Researcher: What is the target?

Modeller: It is the cell wall-active antibiotics response 4TMS protein YvqF from Geodermatophilaceae, possibly just one domain of it. The site spans a row of glycine-rich strands, their loops and a nearby helix.

Researcher: The target sequence is: MTTSRSRSAALRRLRPWLFGWFAFQAVVAVTGWLLARRRDEGDETSTSIRRAITHSGVELRPTNPELSRLRLDLAMAGGEIDLTALPLPPHGIDLTVRAMMAGLAVRVPADWRVWWRFRGVGGIGTDGSLQRTHDEHAADLRIHAVVVFGGIGVEAG

The starting design, a helical minibinder of 67 residues, is: DEELDFLINEVKELAKKSKGAIGIWLAASLEGAKKIAKKNDEDSKIIAILWLLSTIQNYFIIIKKKQ

Structure prediction before any mutation:
């Protein structure tokens, strides 16, 4: 025999937060949809790729050796970027991530040197085999991340 | 409190069975949410719950997209 006690108590205590949560999601969805219509560019064969993703997912496996720029705006979304099809970039790749309540998984070839700057609430983590550089200009992948309640994972291999 | 513990365990289990960068992302998000929950006030716990729910939602979005 089931009761509705837990449902009622949870709704009463969480109701203001749930209303704000859904209103926030609506704002994010409208903003992301507008931004994507105006700003999205490129595909996996391009030298510059830009995606604005809300309430959805993105998977990118770029194939152009001349890729120089990746820009992701993620809100209530998940992403996966796989750079393992690329040779060592001659001038490096700039990955700009702006994320809100979002997660991003990045996979890089093991011989790349990765630099990052992370700002916000959340974290960026790496596996133990990733080659990190503290010199932005020496990096093969440069990650500029601004994150509000989210995470980025970077894997070598 | 029981909702928070449940979500922490769910994300922990997802991180354990996820390989590579997805697992790293999940672990980083879990640690961030646990840190906010340590403030031990009602608003911080609610924020952690919403963050963990969003994390699980985003995980399934990614997994569904790969299929």
């Amino acid at each position: 025999m089931t009761t509705s006690r837990s449902r009622s108590a949870a709704l009463r205590r969480l109701r203001p937060w749930l209303f704000g949560w859904f209103a926030f999601q609506a704002v994010v969805a409208v903003t992301g949809w507008l931004l994507a219509r105006r700003r999205d560019e490129g595909d996996e064969t391009s030298t510059s790729i830009r995606r604005a993703i809300t309430h959805s997912g993105v998977e990118l496996r770029p194939t152009n050796p001349e890729l120089s720029r990746l820009r992701l705006d993620l809100a209530m979304a998940g992403g996966e970027i796989d750079l393992t099809a690329l040779p060592l970039p001659p001038h490096g790749i700039d990955l700009t991530v702006r994320a809100m309540m979002a997660g991003l998984a990045v996979r890089v070839p093991a011989d790349w040197r990765v630099w990052w700057r992370f700002r916000g609430v959340g974290g960026i983590g790496t596996d133990g085999s990733l080659q990190r550089t503290h010199d932005e200009h020496a990096a093969d992948l440069r990650i500029h991340a601004v994150v509000v309640f989210g995470g980025i994972g970077v894997e070598a291999g | 409190d029981e909702e928070l513990d449940f979500l922490i365990n769910e994300v922990k289990e997802l991180a354990k069975k996820s390989k590579g960068a997805i697992g790293i992302w999940l672990a980083a998000s879990l640690e961030g949410a646990k840190k906010i929950a340590k403030k031990n006030d009602e608003d911080s716990k609610i924020i952690a719950i919403l963050w963990l729910l969003s994390t699980i939602q985003n995980y399934f979005i990614i997994i569904k997209k790969k299929q």

How are substitutions judged?

Modeller: All structures and outcomes are computed, with each effect inferred from a predicted complex and none measured. Each mutant is compared with the working design, the best so far.

Researcher: What does N58R/K66I do? Binder N58 hydrogen-bonds to the backbone of target A77 and M101, and K66 forms a salt bridge with target E80.

Modeller: Predicted binding is weaker, and the binder cannot be placed reliably. Arginine may be too long for asparagine's backbone bonds, and isoleucine cannot form a salt bridge. Either could be responsible.

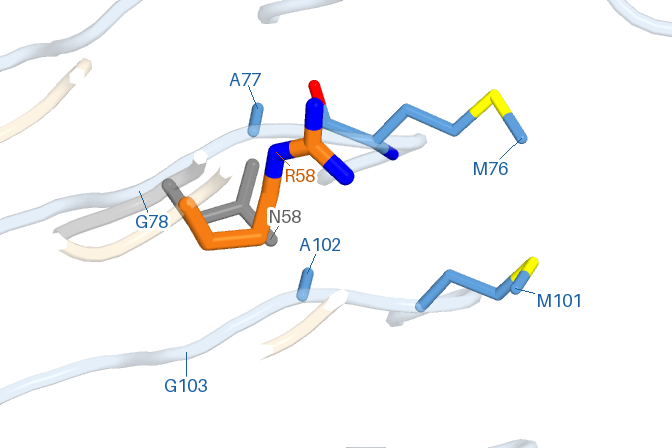
N58R near target A77 and M101, with the old side chain gray, the new one orange and target residues blue. These views use one predicted model apiece and draw its polar contacts as dashes; the text follows the consensus of the predictions, so the two can differ.

Researcher: And A21S/I24L/L50F? In the binder's second helix, A21 meets target A105, G153 and E155, while I24 lies over G125–D127 and G153. L50, in the third helix, touches target W21.

Modeller: Predicted binding is essentially unchanged, so the starting design stays. Serine keeps a backbone hydrogen bond to target E155, leucine also reaches E155, and phenylalanine adds target L18. Extra contact brings no evident gain.

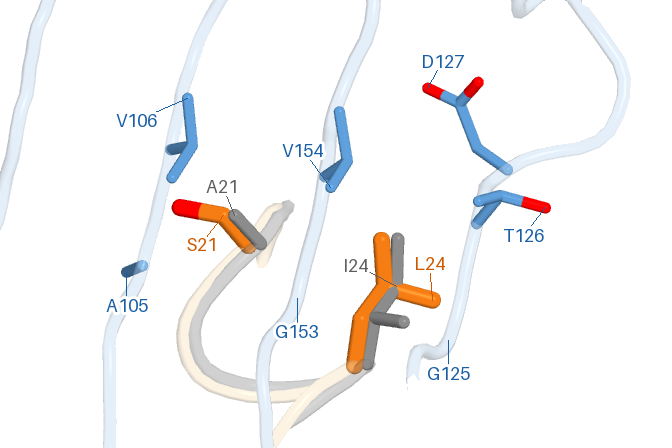
I24L and A21S beside target A105, G125, T126, D127 and G153.

Researcher: What about S54A/I63Q? Binder S54 hydrogen-bonds to the backbone of target M101, and I63 has no lasting partner.

Modeller: The pair is predicted to be harmless. Alanine nestles against target M76 and M101, while glutamine stays off the interface. Nonpolar contact may make up for the lost hydrogen bond.

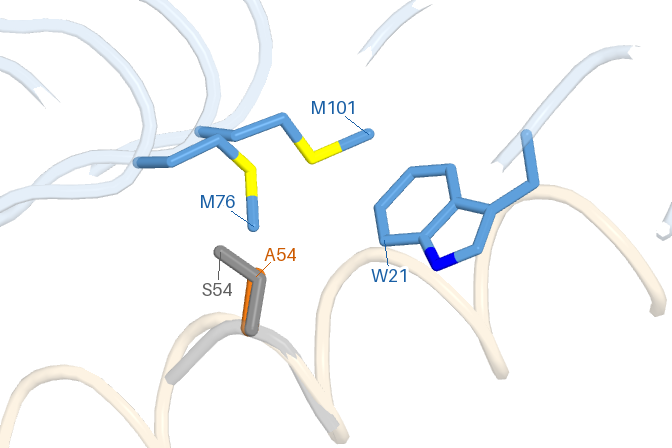
S54A with target W21, M76 and M101.

Researcher: How does G20N/I22G fare? Binder G20, in a loop, grazes target E155, and I22 brushes E80 and A105.

Modeller: Computed binding holds level, although the binder shifts. Its A21 gives up target A105 and E155 for G78, and its I24 trades G125 for G103 and A105. Neither new residue makes firm contact, so these positions seem peripheral.

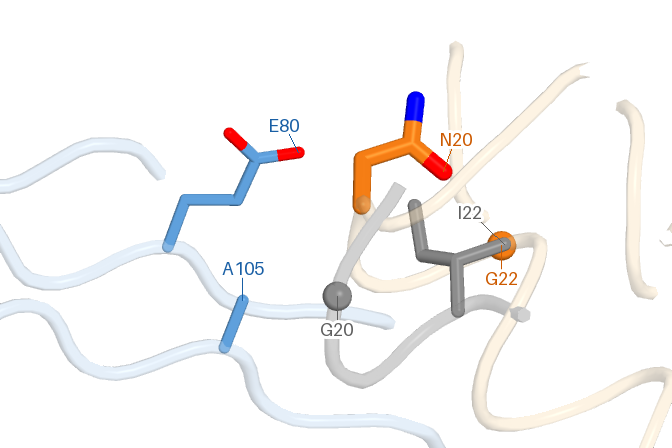
G20N and I22G near target E80 and A105, with the old binder laid onto the new pose.

Researcher: Does D43E/L50F matter? Binder D43 rests against W17 of the target helix, and L50 against W21.

Modeller: Predicted affinity is about the same. Glutamate retains target W17, and phenylalanine spans L18 and W21, though binder I62 and K65 loosen their hold on the strands. The target helix apparently accommodates larger partners.

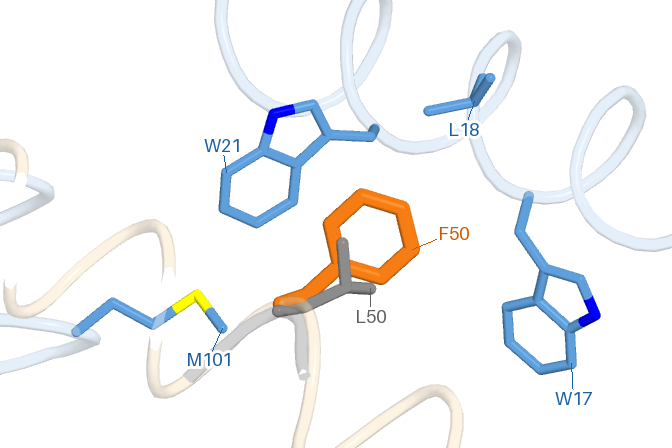
L50F beside target W17, L18, W21 and M101.

Researcher: What happens with E42K/L50W? Binder E42 has a salt bridge to target R13, and L50 adjoins target W21.

Modeller: Predicted binding hardly moves. Lysine loses target R13, and tryptophan turns to M101. Binder W25 gains strand contacts, while S54 loses its hydrogen bond. The salt bridge looks dispensable, unless those gains mask its loss.

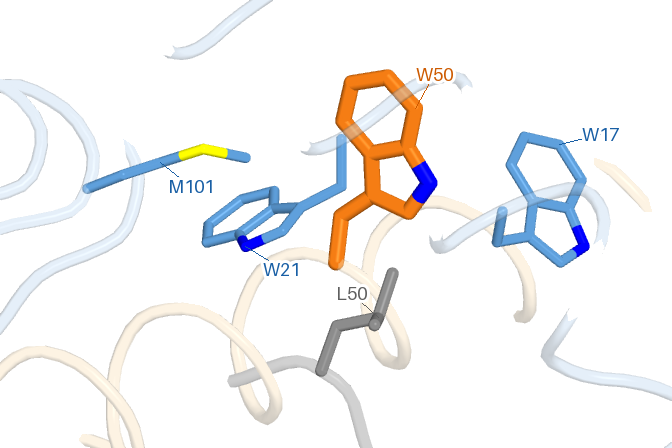
L50W with target W17, W21 and M101.

Researcher: And G20A/E42N? These replace the binder's glycine skimming target E155 and its glutamate paired with R13.

Modeller: They are predicted to be harmless. Alanine still only skims target E155, and asparagine touches R13 without a charge. This again suggests that the salt bridge contributes little.

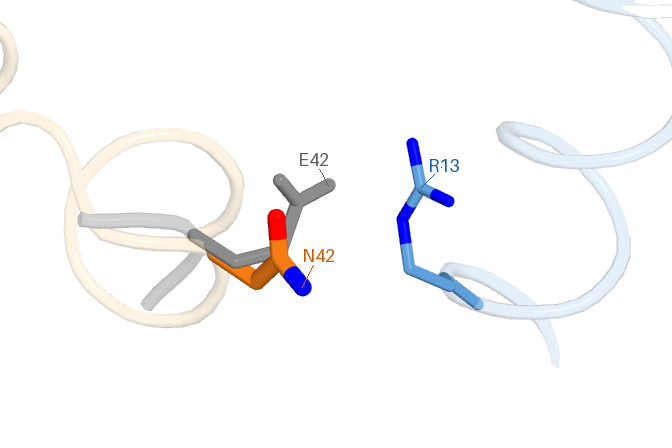
E42N beside target R13.

Researcher: What of A21K/I47L/N58R? Binder A21 sits against target A105 and G153, I47 contacts W17 and F149, and N58 bonds to the backbone of A77 and M101.

Modeller: Computed binding goes down, with no dependable placement to inspect. Both mutants containing N58R fare this way, which casts suspicion on it. However, lysine could also crowd the strands at position 21, and I47L is not tested alone.

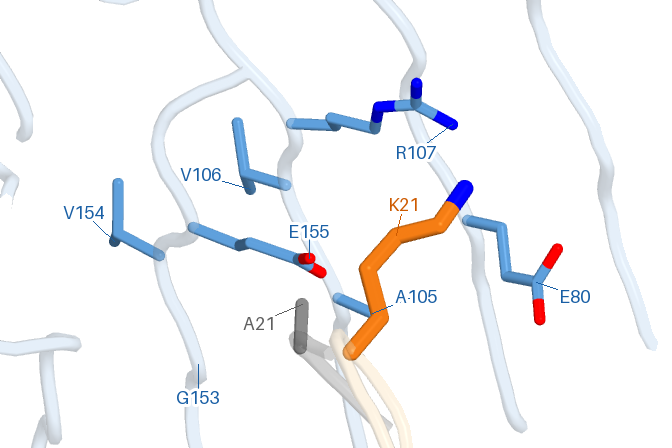
A21K near target A105, G153 and E155.

Researcher: How about A21S/I24V/A28V? Binder A21 faces target A105 and G153, I24 covers G125–D127 and G153, and A28 touches G123.

Modeller: Predicted binding is unchanged, and the starting design remains the working design. Serine adds target V154, V24 lets go of D127, and V28 still meets only G123. This flat surface seems tolerant of modest changes in size.

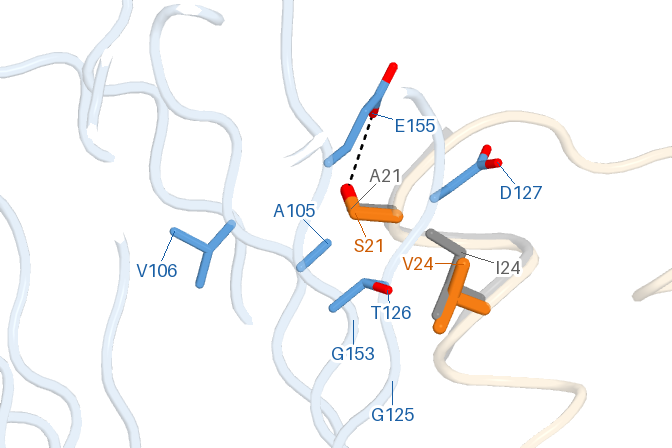
I24V and A21S with target A105, G125, T126, D127 and G153.

Researcher: What does F6E/A28E do? Binder F6, in the first helix, makes no persistent target contact, and A28 reaches only target G123.

Modeller: Predicted binding is much stronger, and this becomes the working design. E28 stretches along target G123, I124 and G125, while E6 remains off the interface. Glycines leave the backbone exposed, which may suit a long polar side chain. Still, no positive partner appears for E28, and F6E could contribute indirectly.

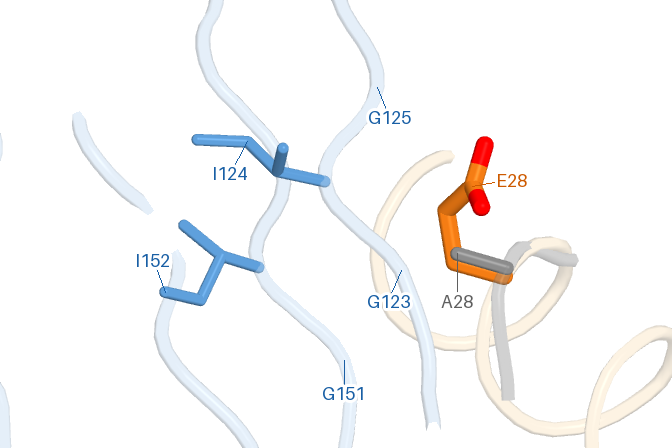
A28E over target G123, I124 and G125.

Researcher: From there, what about E28F/I46V? Binder E28 follows target G123–G125, and I46 touches L14 and W17.

Modeller: Predicted affinity is far lower, so neither is kept. Phenylalanine covers the same target residues, and valine loses L14. Glutamate's polarity or flexibility may matter more than coverage, but the shorter valine could share the blame.

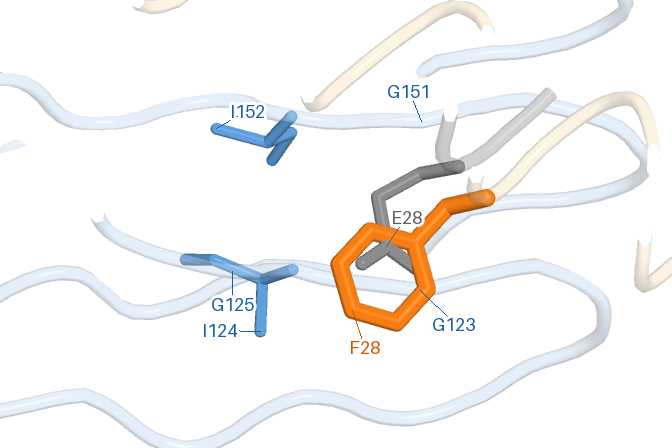
E28F over target G123, I124 and G125.

Researcher: And I24L/S54V? Binder I24 lies across target G125–D127 and G153, and S54 bonds to the backbone of M101.

Modeller: Predicted binding is improved, and both are carried forward. Leucine keeps the same partners, while valine gives up the hydrogen bond and fits among target W21, M76 and M101. Filling that greasy patch more fully than serine or alanine is a plausible reason, especially as I24L appeared earlier in a neutral mutant. Neither substitution is isolated, though.

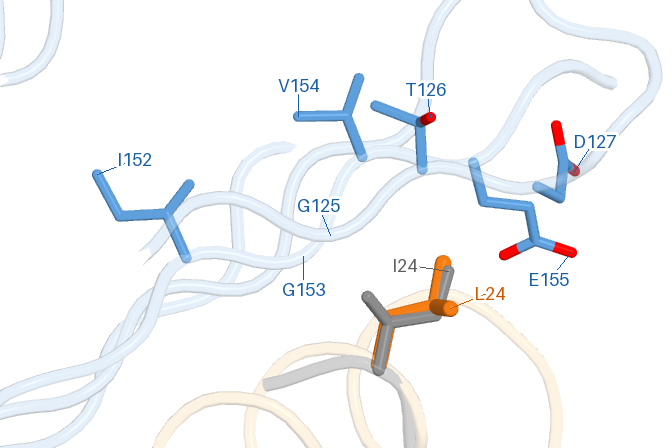
I24L beside target G125, T126, D127 and G153.

Researcher: What follows from E42R/N58E/K66M? Binder E42 now only brushes target R13, N58 bonds to the backbone of A77 and M101, and K66 pairs with E80.

Modeller: Computed binding goes down sharply, leaving no trustworthy arrangement of the complex. Glutamate lacks asparagine's hydrogen-bond donor, and methionine cannot form the salt bridge. Every mutant that replaces N58 has lower predicted affinity, though each carries other changes.

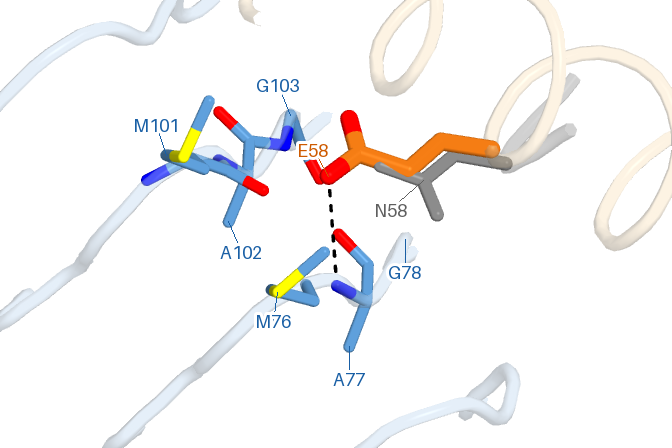
N58E near target A77, G78 and M101.

Researcher: How does E28A/I62F compare? Binder E28 runs along target G123–G125, and I62 covers G78, G79 and E80.

Modeller: The pair is predicted to be very harmful. Alanine retreats to target G123, while phenylalanine keeps isoleucine's partners. Undoing A28E is a likely cause, consistent with the earlier gain, although a rigid ring at position 62 may also fit poorly.

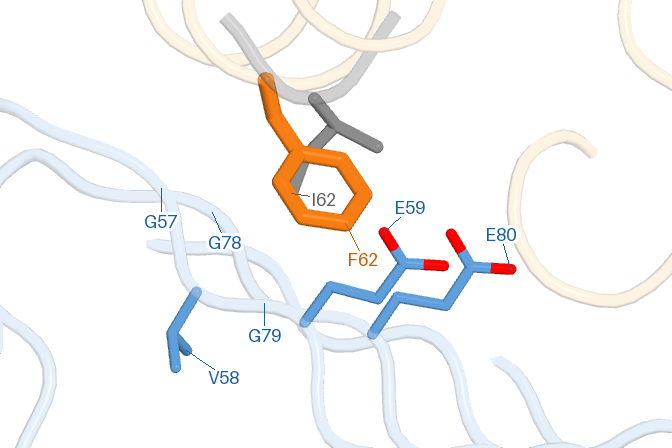
I62F over target G78, G79 and E80.

Researcher: What about D43M/I46T/K66R? Binder D43 hydrogen-bonds to target W17, I46 meets L14 and W17, and K66 pairs with E80.

Modeller: Predicted affinity is higher, making this the working design. M43 and T46 both disengage from the target helix, while R66 keeps the salt bridge. Arginine's broad charged group may suit target E80, but the contacts do not explain the gain. Since position 46 can lose its partners here, E28F looks the likelier culprit in E28F/I46V.

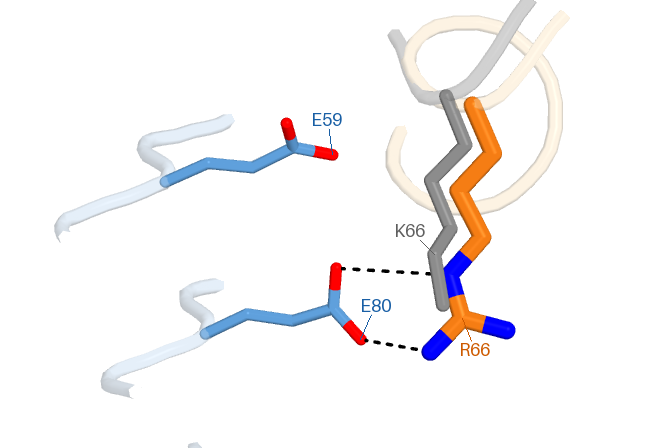
K66R with target E59 and E80.

Researcher: And G20S/L50F/I62A? Binder G20 grazes target E155, L50 touches W21, and I62 spans G78–E80.

Modeller: Predicted binding is much weaker. Serine and phenylalanine keep the old partners, but alanine reaches only target G78, and binder I36 loses target V121. Earlier mutants tolerated L50F and changes at position 20, so the lost coverage at 62 is the likeliest cause.

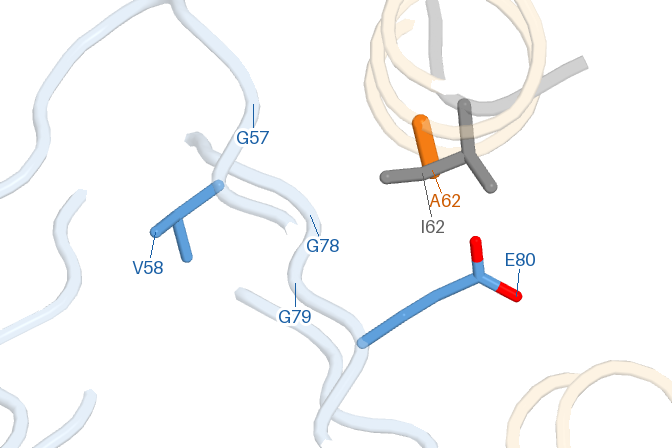
I62A beside target G78, G79 and E80.

Researcher: Which design is best overall?

Modeller: It carries F6E/I24L/A28E/D43M/I46T/S54V/K66R. Its predicted binding is far stronger than the starting design's, and its interface is modelled with confidence.

Its sequence is: DEELDELINEVKELAKKSKGAIGLWLAESLEGAKKIAKKNDEMSKTIAILWLLVTIQNYFIIIKKRQ

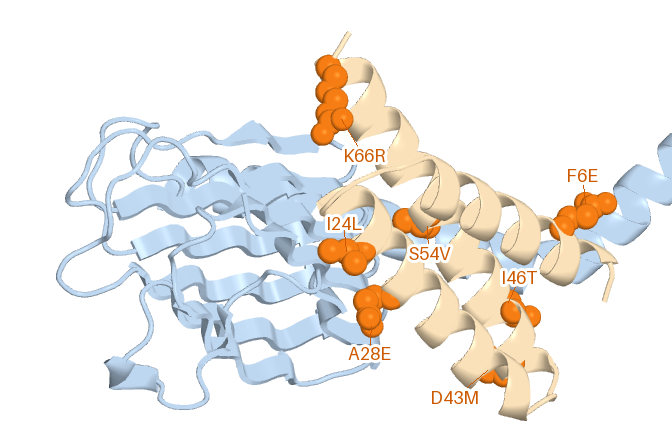
The final complex, with the target pale blue, the binder pale orange and side chains that differ from the start as orange spheres.

Researcher: So what does this target want from a binder?

Modeller: The predictions favor covering its glycine-rich strands with two helices. In one, they favor a small residue at binder position 21, an aliphatic one at 24, and glutamate at 28 along target G123–G125. In the other, they favor valine at 54 against target M76 and M101, asparagine at 58 for backbone hydrogen bonds, isoleucine at 62 over G78–E80, and a positive charge at 66 facing E80. Binder W25 and W51 also lie on the strands, though neither is varied. Positions 42, 43, 46 and 50, facing the target helix, look more forgiving.

Because the substitutions come in groups, the warnings are inferences too. The predictions argue against long charged residues at 58, alanine or phenylalanine at 28 or 62, and removing the charge at 66.